# Designing a minibinder for a TfoX N-terminal domain-containing protein

The target, a TfoX N-terminal domain-containing protein from Micrococcales (possibly a single domain of it): MDAAGEELADRVRALLTFGGDVEEKRMFGTRAFLVDGHILVGARSGGVLLVRVQEENGAALVTRPGVATAVMGPRTMGTGWLDVSPSATADDEALAFWLDVAREDASGLH

The starting minibinder, 83 residues long: SLEERVEKMEKEIRKEIKELMSDPNLTQDDVYRKAFHIRKKIQAFLKKLEKEGVPAEEIEEAFKRLMKLLIRLAIQALPKADQ

Modelled complex:
């Protein structure tokens, strides 16, 4: 994973450390952050944030600037997996927002 | 009562997001900043409850309830890419 991805991972880790319920796993090109065995977010190469959401919410969110359905290798994922551009997470306030979105959607899945 | 205090916080959240959405020049950054600001208010409110001896279970429930409202409203406030 490139330097931009590592920096994003560090930022995500810092913002998610409270609570102590987050696990990290290495996936190809992605540092995944999990709650209760479910992927919440991931830091990807180029500083792209992978965000897991309910498909219905993802369908609404992909119309927002800097948001697209995730691409994993040659595969485009459904709207339950979003790629959020580095510009959309440039400030810690913006990154915190997307982490809160992911965490709220995970709560709704339970 | 705790319930009345949480309801008052919910009214505040709704008011702040409604005022934010009245801005015809609203940007995504404005929504991010407002959401972050409100999150800080929620955290401060919960810290006060903790100091007053409110049980952790009730604090956790209040946090989930208030954050659920905030994020739902903030998502609705986000401007669309072609708008």
């Amino acid at each position: 994973m490139d330097a931009a991805g590592e920096e994003l991972a560090d930022r995500v880790r810092a913002l998610l450390t409270f609570g102590g319920d987050v696990e990290e796993k290495r996936m190809f090109g992605t540092r995944a952050f999990l709650v209760d065995g479910h992927i919440l977010v991931g830091a990807r190469s180029g500083g792209v944030l992978l965000v897991r959401v309910q498909e219905e919410n993802g369908a609404a969110l992909v119309t927002r600037p800097g948001v697209a359905t995730a691409v994993m290798g040659p595969r485009t994922m459904g709207t339950g997996w979003l790629d959020v551009s580095p510009s959309a997470t440039a400030d810690d306030e913006a990154l915190a927002f997307w982490l809160d979105v992911a965490r709220e959607d995970a709560s709704g899945l339970h | 009562s705790l319930e009345e205090r949480v309801e008052k916080m919910e009214k505040e959240i709704r008011k702040e997001i409604k005022e934010l959405m009245s801005d015809p020049n609203l940007t995504q950054d404005d929504v991010y900043r407002k959401a972050f600001h409100i999150r800080k208010k929620i955290q401060a409110f919960l810290k006060k409850l903790e100091k007053e001896g409110v049980p952790a279970e009730e604090i956790e429930e209040a946090f989930k309830r208030l954050m659920k409202l905030l994020i739902r409203l903030a998502i609705q406030a986000l401007p669309k890419a072609d708008q």

The site is mostly helical. The target's nonpolar A94, A96, F97 and V101 lie among its acidic E93, D100 and E104, with its R64 in a nearby loop. The binder meets this surface with helix 2, helix 3 and the loop that follows.

Every structure and binding effect described here is a computed prediction, not a measurement. Each design is made from the baseline, the best binder up to that point, and compared with it. Substitutions are always in the binder.

## Design 1

What happens to binding when the binder carries F to L at position 36, I to A at position 71 and A to V at position 74?

Predicted binding deteriorates sharply. In the baseline, F36 on helix 2 rests against the target's E93 and A96. On helix 3, I71 meets the target's D100, V101 and E104, and A74 grazes its F97. The variant cannot be placed reliably on the target. Shrinking two interface side chains may cost too much contact, but no substitution is tested alone.

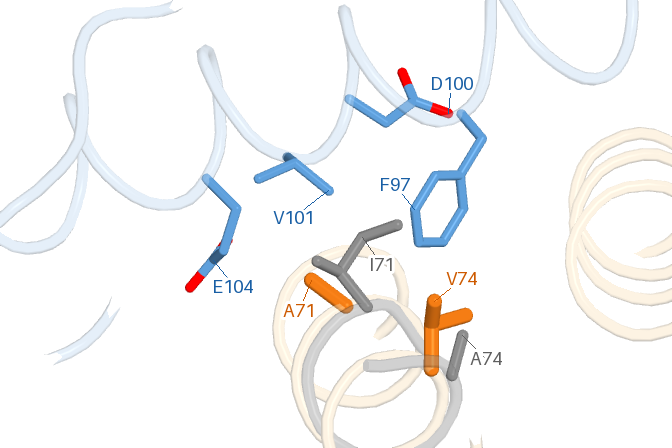
I to A at position 71 and A to V at position 74, overlaid on the baseline pose, with old side chains gray, new ones orange and the target's F97, D100, V101 and E104 blue. These views use one predicted model apiece and draw its polar contacts as dashes; the text follows the consensus of the predictions, so the two can differ.

## Design 2

What's the verdict on L to F at position 78?

Unfavourable, with much weaker predicted binding. L78, in the binder's loop after helix 3, lies against the target's F97 and has a backbone hydrogen bond to its R64. With phenylalanine, no dependable complex emerges. Both residues are hydrophobic, so the ring's size or shape may be the problem.

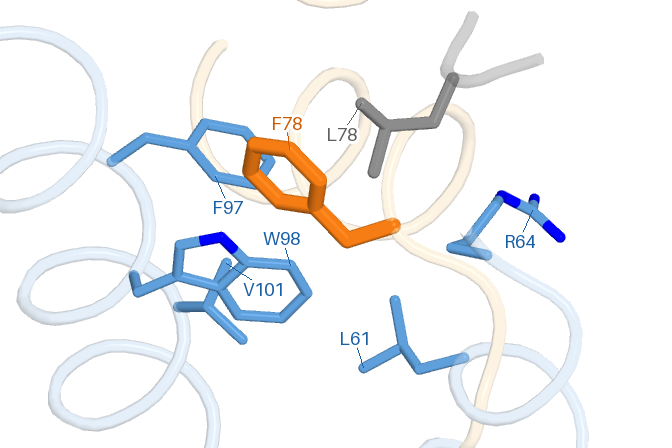
L to F at position 78, overlaid on the baseline pose near the target's L61, R64, F97 and W98.

## Design 3

Do R to L at position 39 and P to R at position 79 make this a weaker binder?

Yes, it is predicted to be far weaker. R39 on helix 2 forms a salt bridge with the target's D100, while the binder's loop residue P79 brushes the target's R64. The variant's placement is uncertain. Leucine cannot form the bridge, and the new arginine could repel the target's R64, so either might contribute.

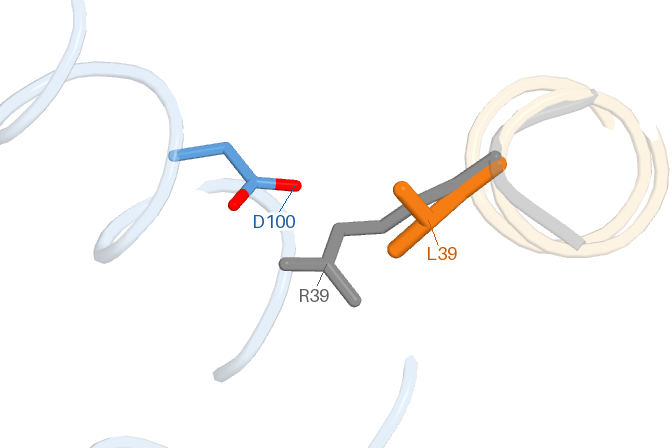
R to L at position 39, overlaid on the baseline pose beside the target's D100.

## Design 4

Does L to D at position 78 weaken or strengthen the binder's grip?

It greatly weakens the modelled grip, leaving no trustworthy arrangement of the pair. Aspartate might seem a good partner for the target's R64, but it replaces leucine's nonpolar contact with the target's F97. Together with design 2, this suggests that both shape and hydrophobicity matter here.

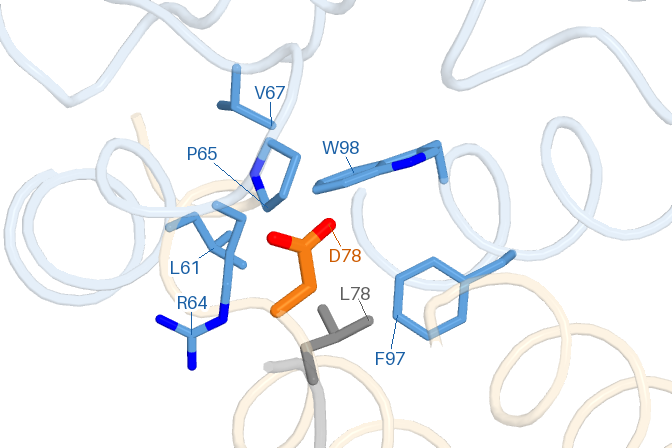
L to D at position 78, overlaid on the baseline pose near the target's R64, P65, F97 and W98.

## Design 5

What happens with I to L at position 71, L to Y at position 78 and P to K at position 79?

Computed binding falls steeply. These substitutions alter the binder where it meets the target's V101, F97 and R64, and the new contacts cannot be established. A ring at position 78 is a plausible cause, given design 2, though the others may share the blame.

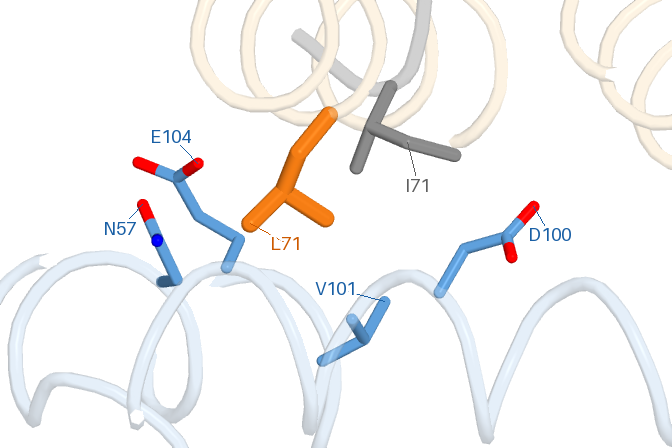
I to L at position 71, with the target's N57, D100, V101 and E104.

## Design 6

What's the verdict on Q to A at position 28?

Favourable: predicted binding improves, and this becomes the baseline. Q28 on helix 2 only skims the target's R64 and P65, and alanine keeps a faint contact with that arginine. Elsewhere, the binder's I75 gains contact with the target's F97, and the binder's P79 a backbone hydrogen bond to the target's R64. A small, helix-friendly residue may let this edge settle closer.

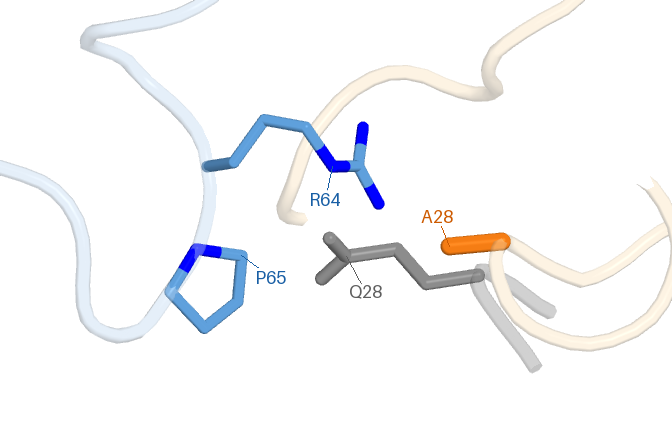
Q to A at position 28, with the target's R64 and P65.

## Design 7

Does I to N at position 71 make this a weaker binder?

Yes, much weaker in the prediction. Isoleucine on helix 3 covers the target's V101 and touches its D100 and E104; the asparagine variant finds no reliable fit. Burying a polar amide is costly unless it finds hydrogen-bond partners, and in this sequence that cost may go unpaid.

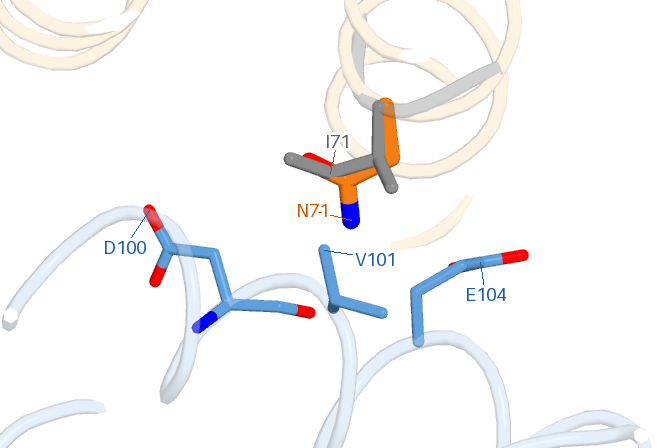
I to N at position 71, overlaid on the baseline pose near the target's D100, V101 and E104.

## Design 8

Does Q to K at position 76 weaken or strengthen the grip?

Neither: the predicted grip is essentially unchanged, and the baseline stays. Q76 on helix 3 has no consistent contact with the target, and lysine only just reaches the target's R64. The position seems too peripheral for the added charge to matter.

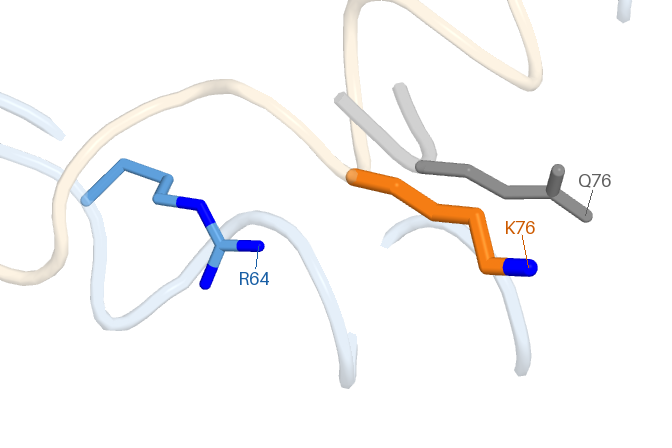
Q to K at position 76, with the target's R64.

## Design 9

What happens to binding when the binder carries K to R at position 64?

Binding is predicted to improve, and the substitution is kept. Both side chains, on helix 3, only graze the target's E104, so the local contacts do not explain the gain. Elsewhere, the binder's Y32 gains a hydrogen bond to the target's W98 but leaves its E93. The binder's I71 and A74 settle against the target's F97, while the contacts gained in design 6 disappear.

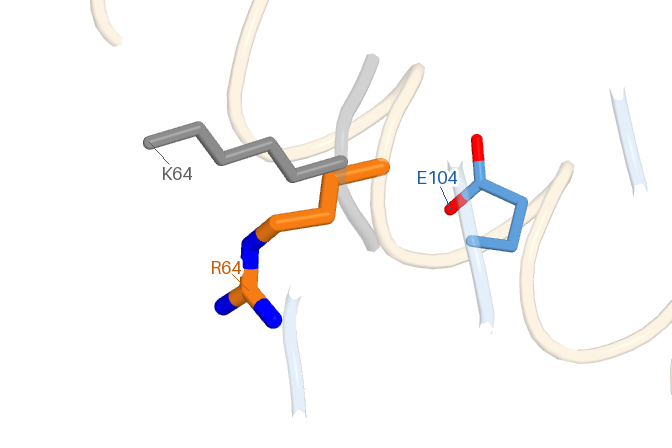
K to R at position 64, with the target's E104.

## Design 10

What's the verdict on L to K at position 70, I to N at position 71 and R to K at position 72?

Favourable: computed binding improves, and all three helix 3 substitutions enter the baseline. Where L70 has no lasting contact, K70 forms a salt bridge with the target's D100. The binder's N71 gives up contact with the target's F97, stays against its V101, and hydrogen-bonds to its E104 and the backbone of its D100. Position 72 remains out of contact.

The binder also shifts, and its R39 reaches the target's A96 and L15 backbone. Unlike in design 7, the changed surroundings may let asparagine satisfy its amide, but the credit belongs to the combination.

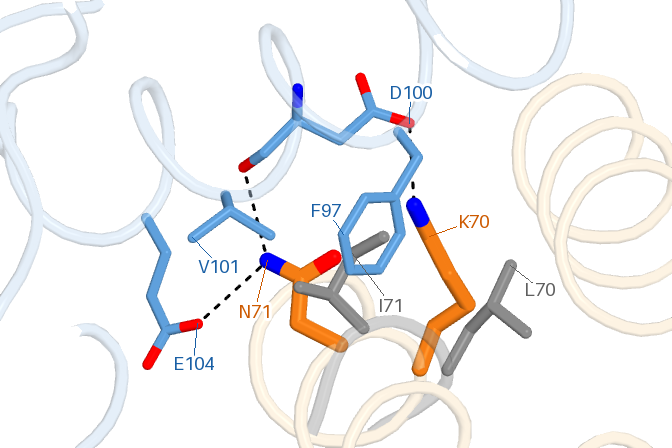
L to K at position 70 and I to N at position 71, with the target's F97, D100, V101 and E104.

## Design 11

Does I to R at position 75 make this a weaker binder?

Yes, it is predicted to be weaker. I75 on helix 3 nestles among the target's N57, L61 and F97. Arginine instead forms a salt bridge with the target's D105, and the binder moves, losing the contacts its R39 has just gained. The bridge apparently does not repay the lost packing.

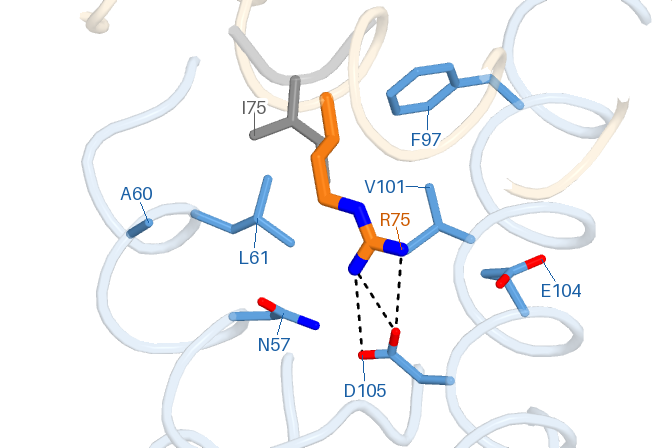
I to R at position 75, with the target's N57, L61, F97 and D105.

## Design 12

Do R to V at position 39 and I to W at position 75 weaken or strengthen the grip?

They weaken the predicted grip severely, and no convincing complex forms. Valine cannot keep arginine's salt bridge to the target's D100, and tryptophan may be too bulky for the space beside the target's L61 and F97. Their effects cannot be separated here.

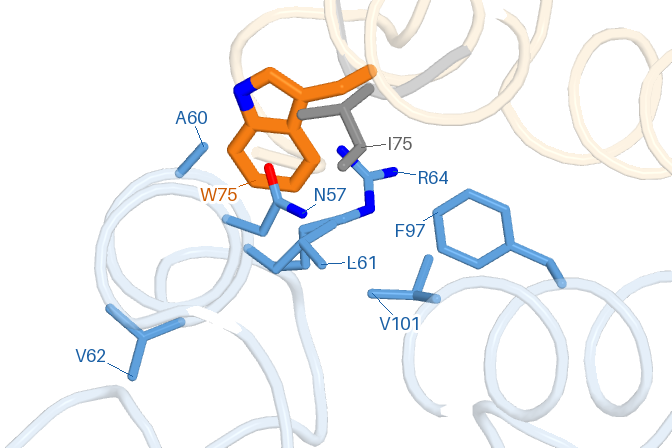
I to W at position 75, overlaid on the baseline pose near the target's N57, L61, F97 and V101.

## Design 13

What happens with Y to H at position 32 and R to W at position 64?

Predicted binding stays about level, and neither is kept. On helix 2, histidine meets the target's E93, A94 and F97 just as tyrosine does. On helix 3, tryptophan takes over the contact that arginine now has with the target's S107. Preserved contacts probably account for the tolerance.

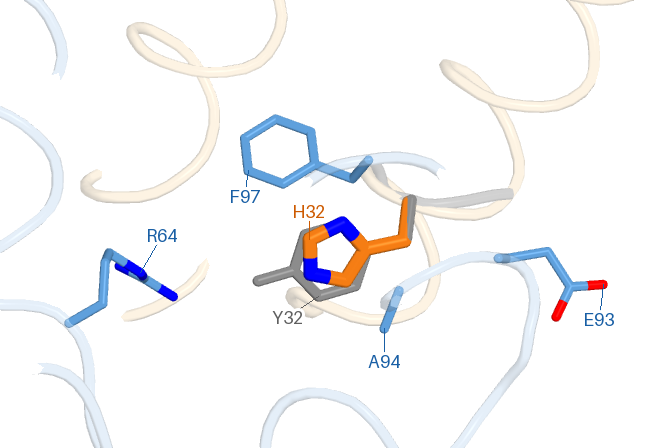
Y to H at position 32, with the target's R64, E93, A94 and F97.

## Design 14

What's the verdict on Y to L at position 32 and I to F at position 75?

Unfavourable, with far weaker modelled binding. Leucine still touches the target's A94 and F97 but loses its E93. Phenylalanine keeps none of isoleucine's contacts, and the binder's M67 parts from the target's D100. A poor fit at position 75 seems likely, although losing the ring at position 32 may also hurt.

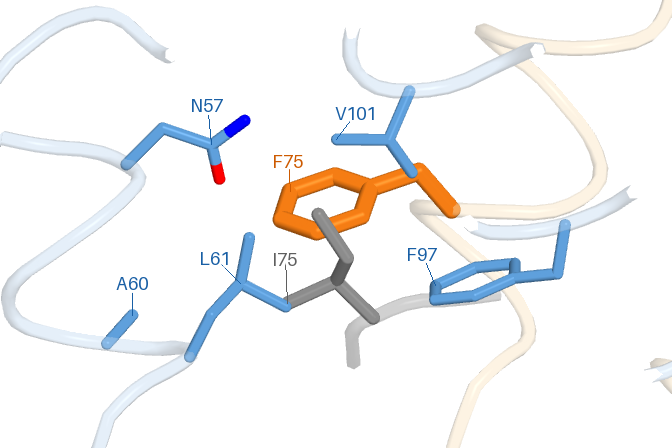
I to F at position 75, with the target's N57, A60, L61, F97 and V101.

## Design 15

Does I to D at position 75 make this a weaker binder?

Yes, it is expected to be far weaker. Aspartate trades contact with the target's N57, L61 and F97 for a salt bridge to its R64. The binder's N71 and A74 also come away from the target's V101 and F97, respectively. As in design 11, an ion pair seems a poor substitute for hydrophobic fit here.

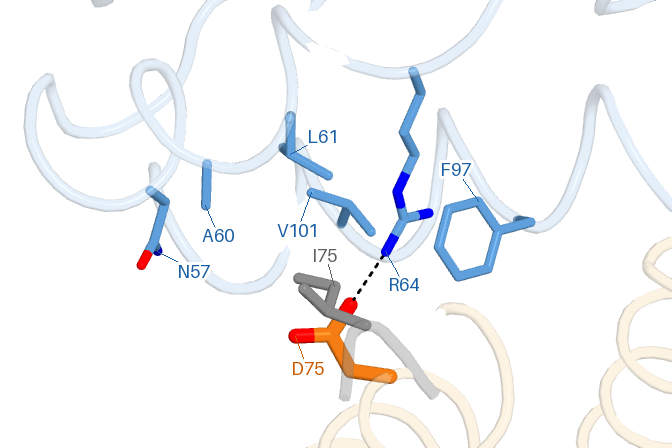
I to D at position 75, with the target's N57, L61, R64 and F97.

## Design 16

Do L to V at position 20 and F to R at position 63 weaken or strengthen the grip?

They strengthen the predicted grip, and both are carried forward. Position 20 on helix 1 has no stable target contact either way. On helix 3, F63 leans on the target's F18 and R103, whereas arginine forms a salt bridge with the target's E104 despite the like charge of R103 nearby.

The binder's I75 and A81 gain backbone hydrogen bonds with the target's R64 and T63, while helix 2 sheds some contacts. The new bridge may drive the gain, but it is not tested alone.

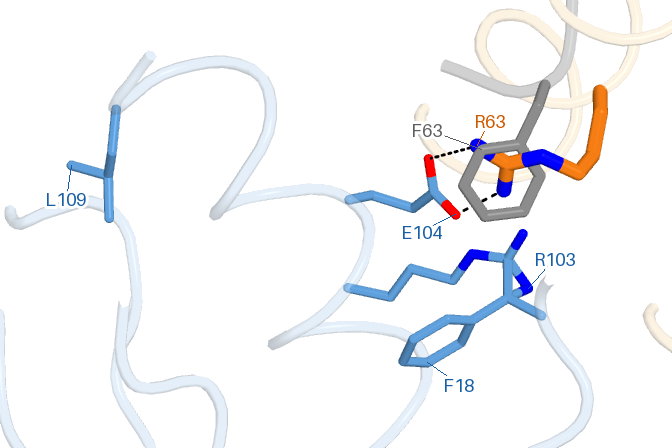
F to R at position 63, with the target's F18, R103 and E104.

## Design 17

What happens to binding when the binder carries R to L at position 39?

Predicted binding deteriorates greatly, and the baseline stands. R39 on helix 2 retains its salt bridge with the target's D100, and with leucine the binder has no well-defined placement. This isolates a substitution from design 3 and suggests that the bridge matters even when the binder's K70 also pairs with that aspartate.

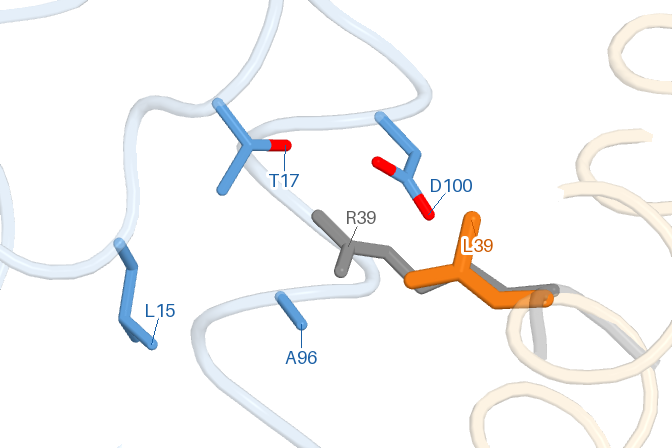
R to L at position 39, overlaid on the baseline pose near the target's L15, A96 and D100.

## Which design comes out best?

Design 16 does, with far better predicted binding than the start. It carries Q to A at position 28, K to R at 64, L to K at 70, I to N at 71, R to K at 72, L to V at 20 and F to R at 63.

Its sequence: SLEERVEKMEKEIRKEIKEVMSDPNLTADDVYRKAFHIRKKIQAFLKKLEKEGVPAEEIEEARRRLMKLKNKLAIQALPKADQ

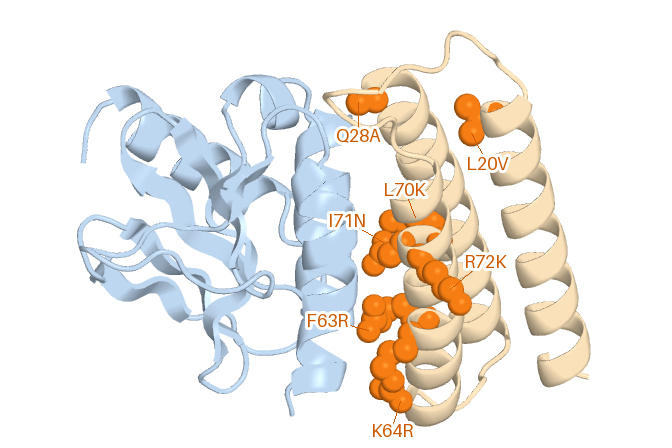
The whole final complex, with the target pale blue, the binder pale orange and side chains that differ from the start as orange spheres.

## What does this target want from a binder?

The predictions favour medium-sized aliphatic side chains around the target's F97, supplied by the binder's I75 and L78. The binder's Y32 and F36 cover the neighbouring helical surface, and histidine appears tolerable at position 32.

They also favour positive charge facing the target's D100 and E104. The evidence is clearest for the binder's R39, while its K70 and R63 arrive within successful combinations. Binder position 71 takes isoleucine, or asparagine in a setting that gives it hydrogen bonds.

The predictions disfavour removing the arginine at position 39 and placing aromatic or charged side chains at positions 75 and 78. At position 75, even a new salt bridge does not appear to make up for lost nonpolar contact.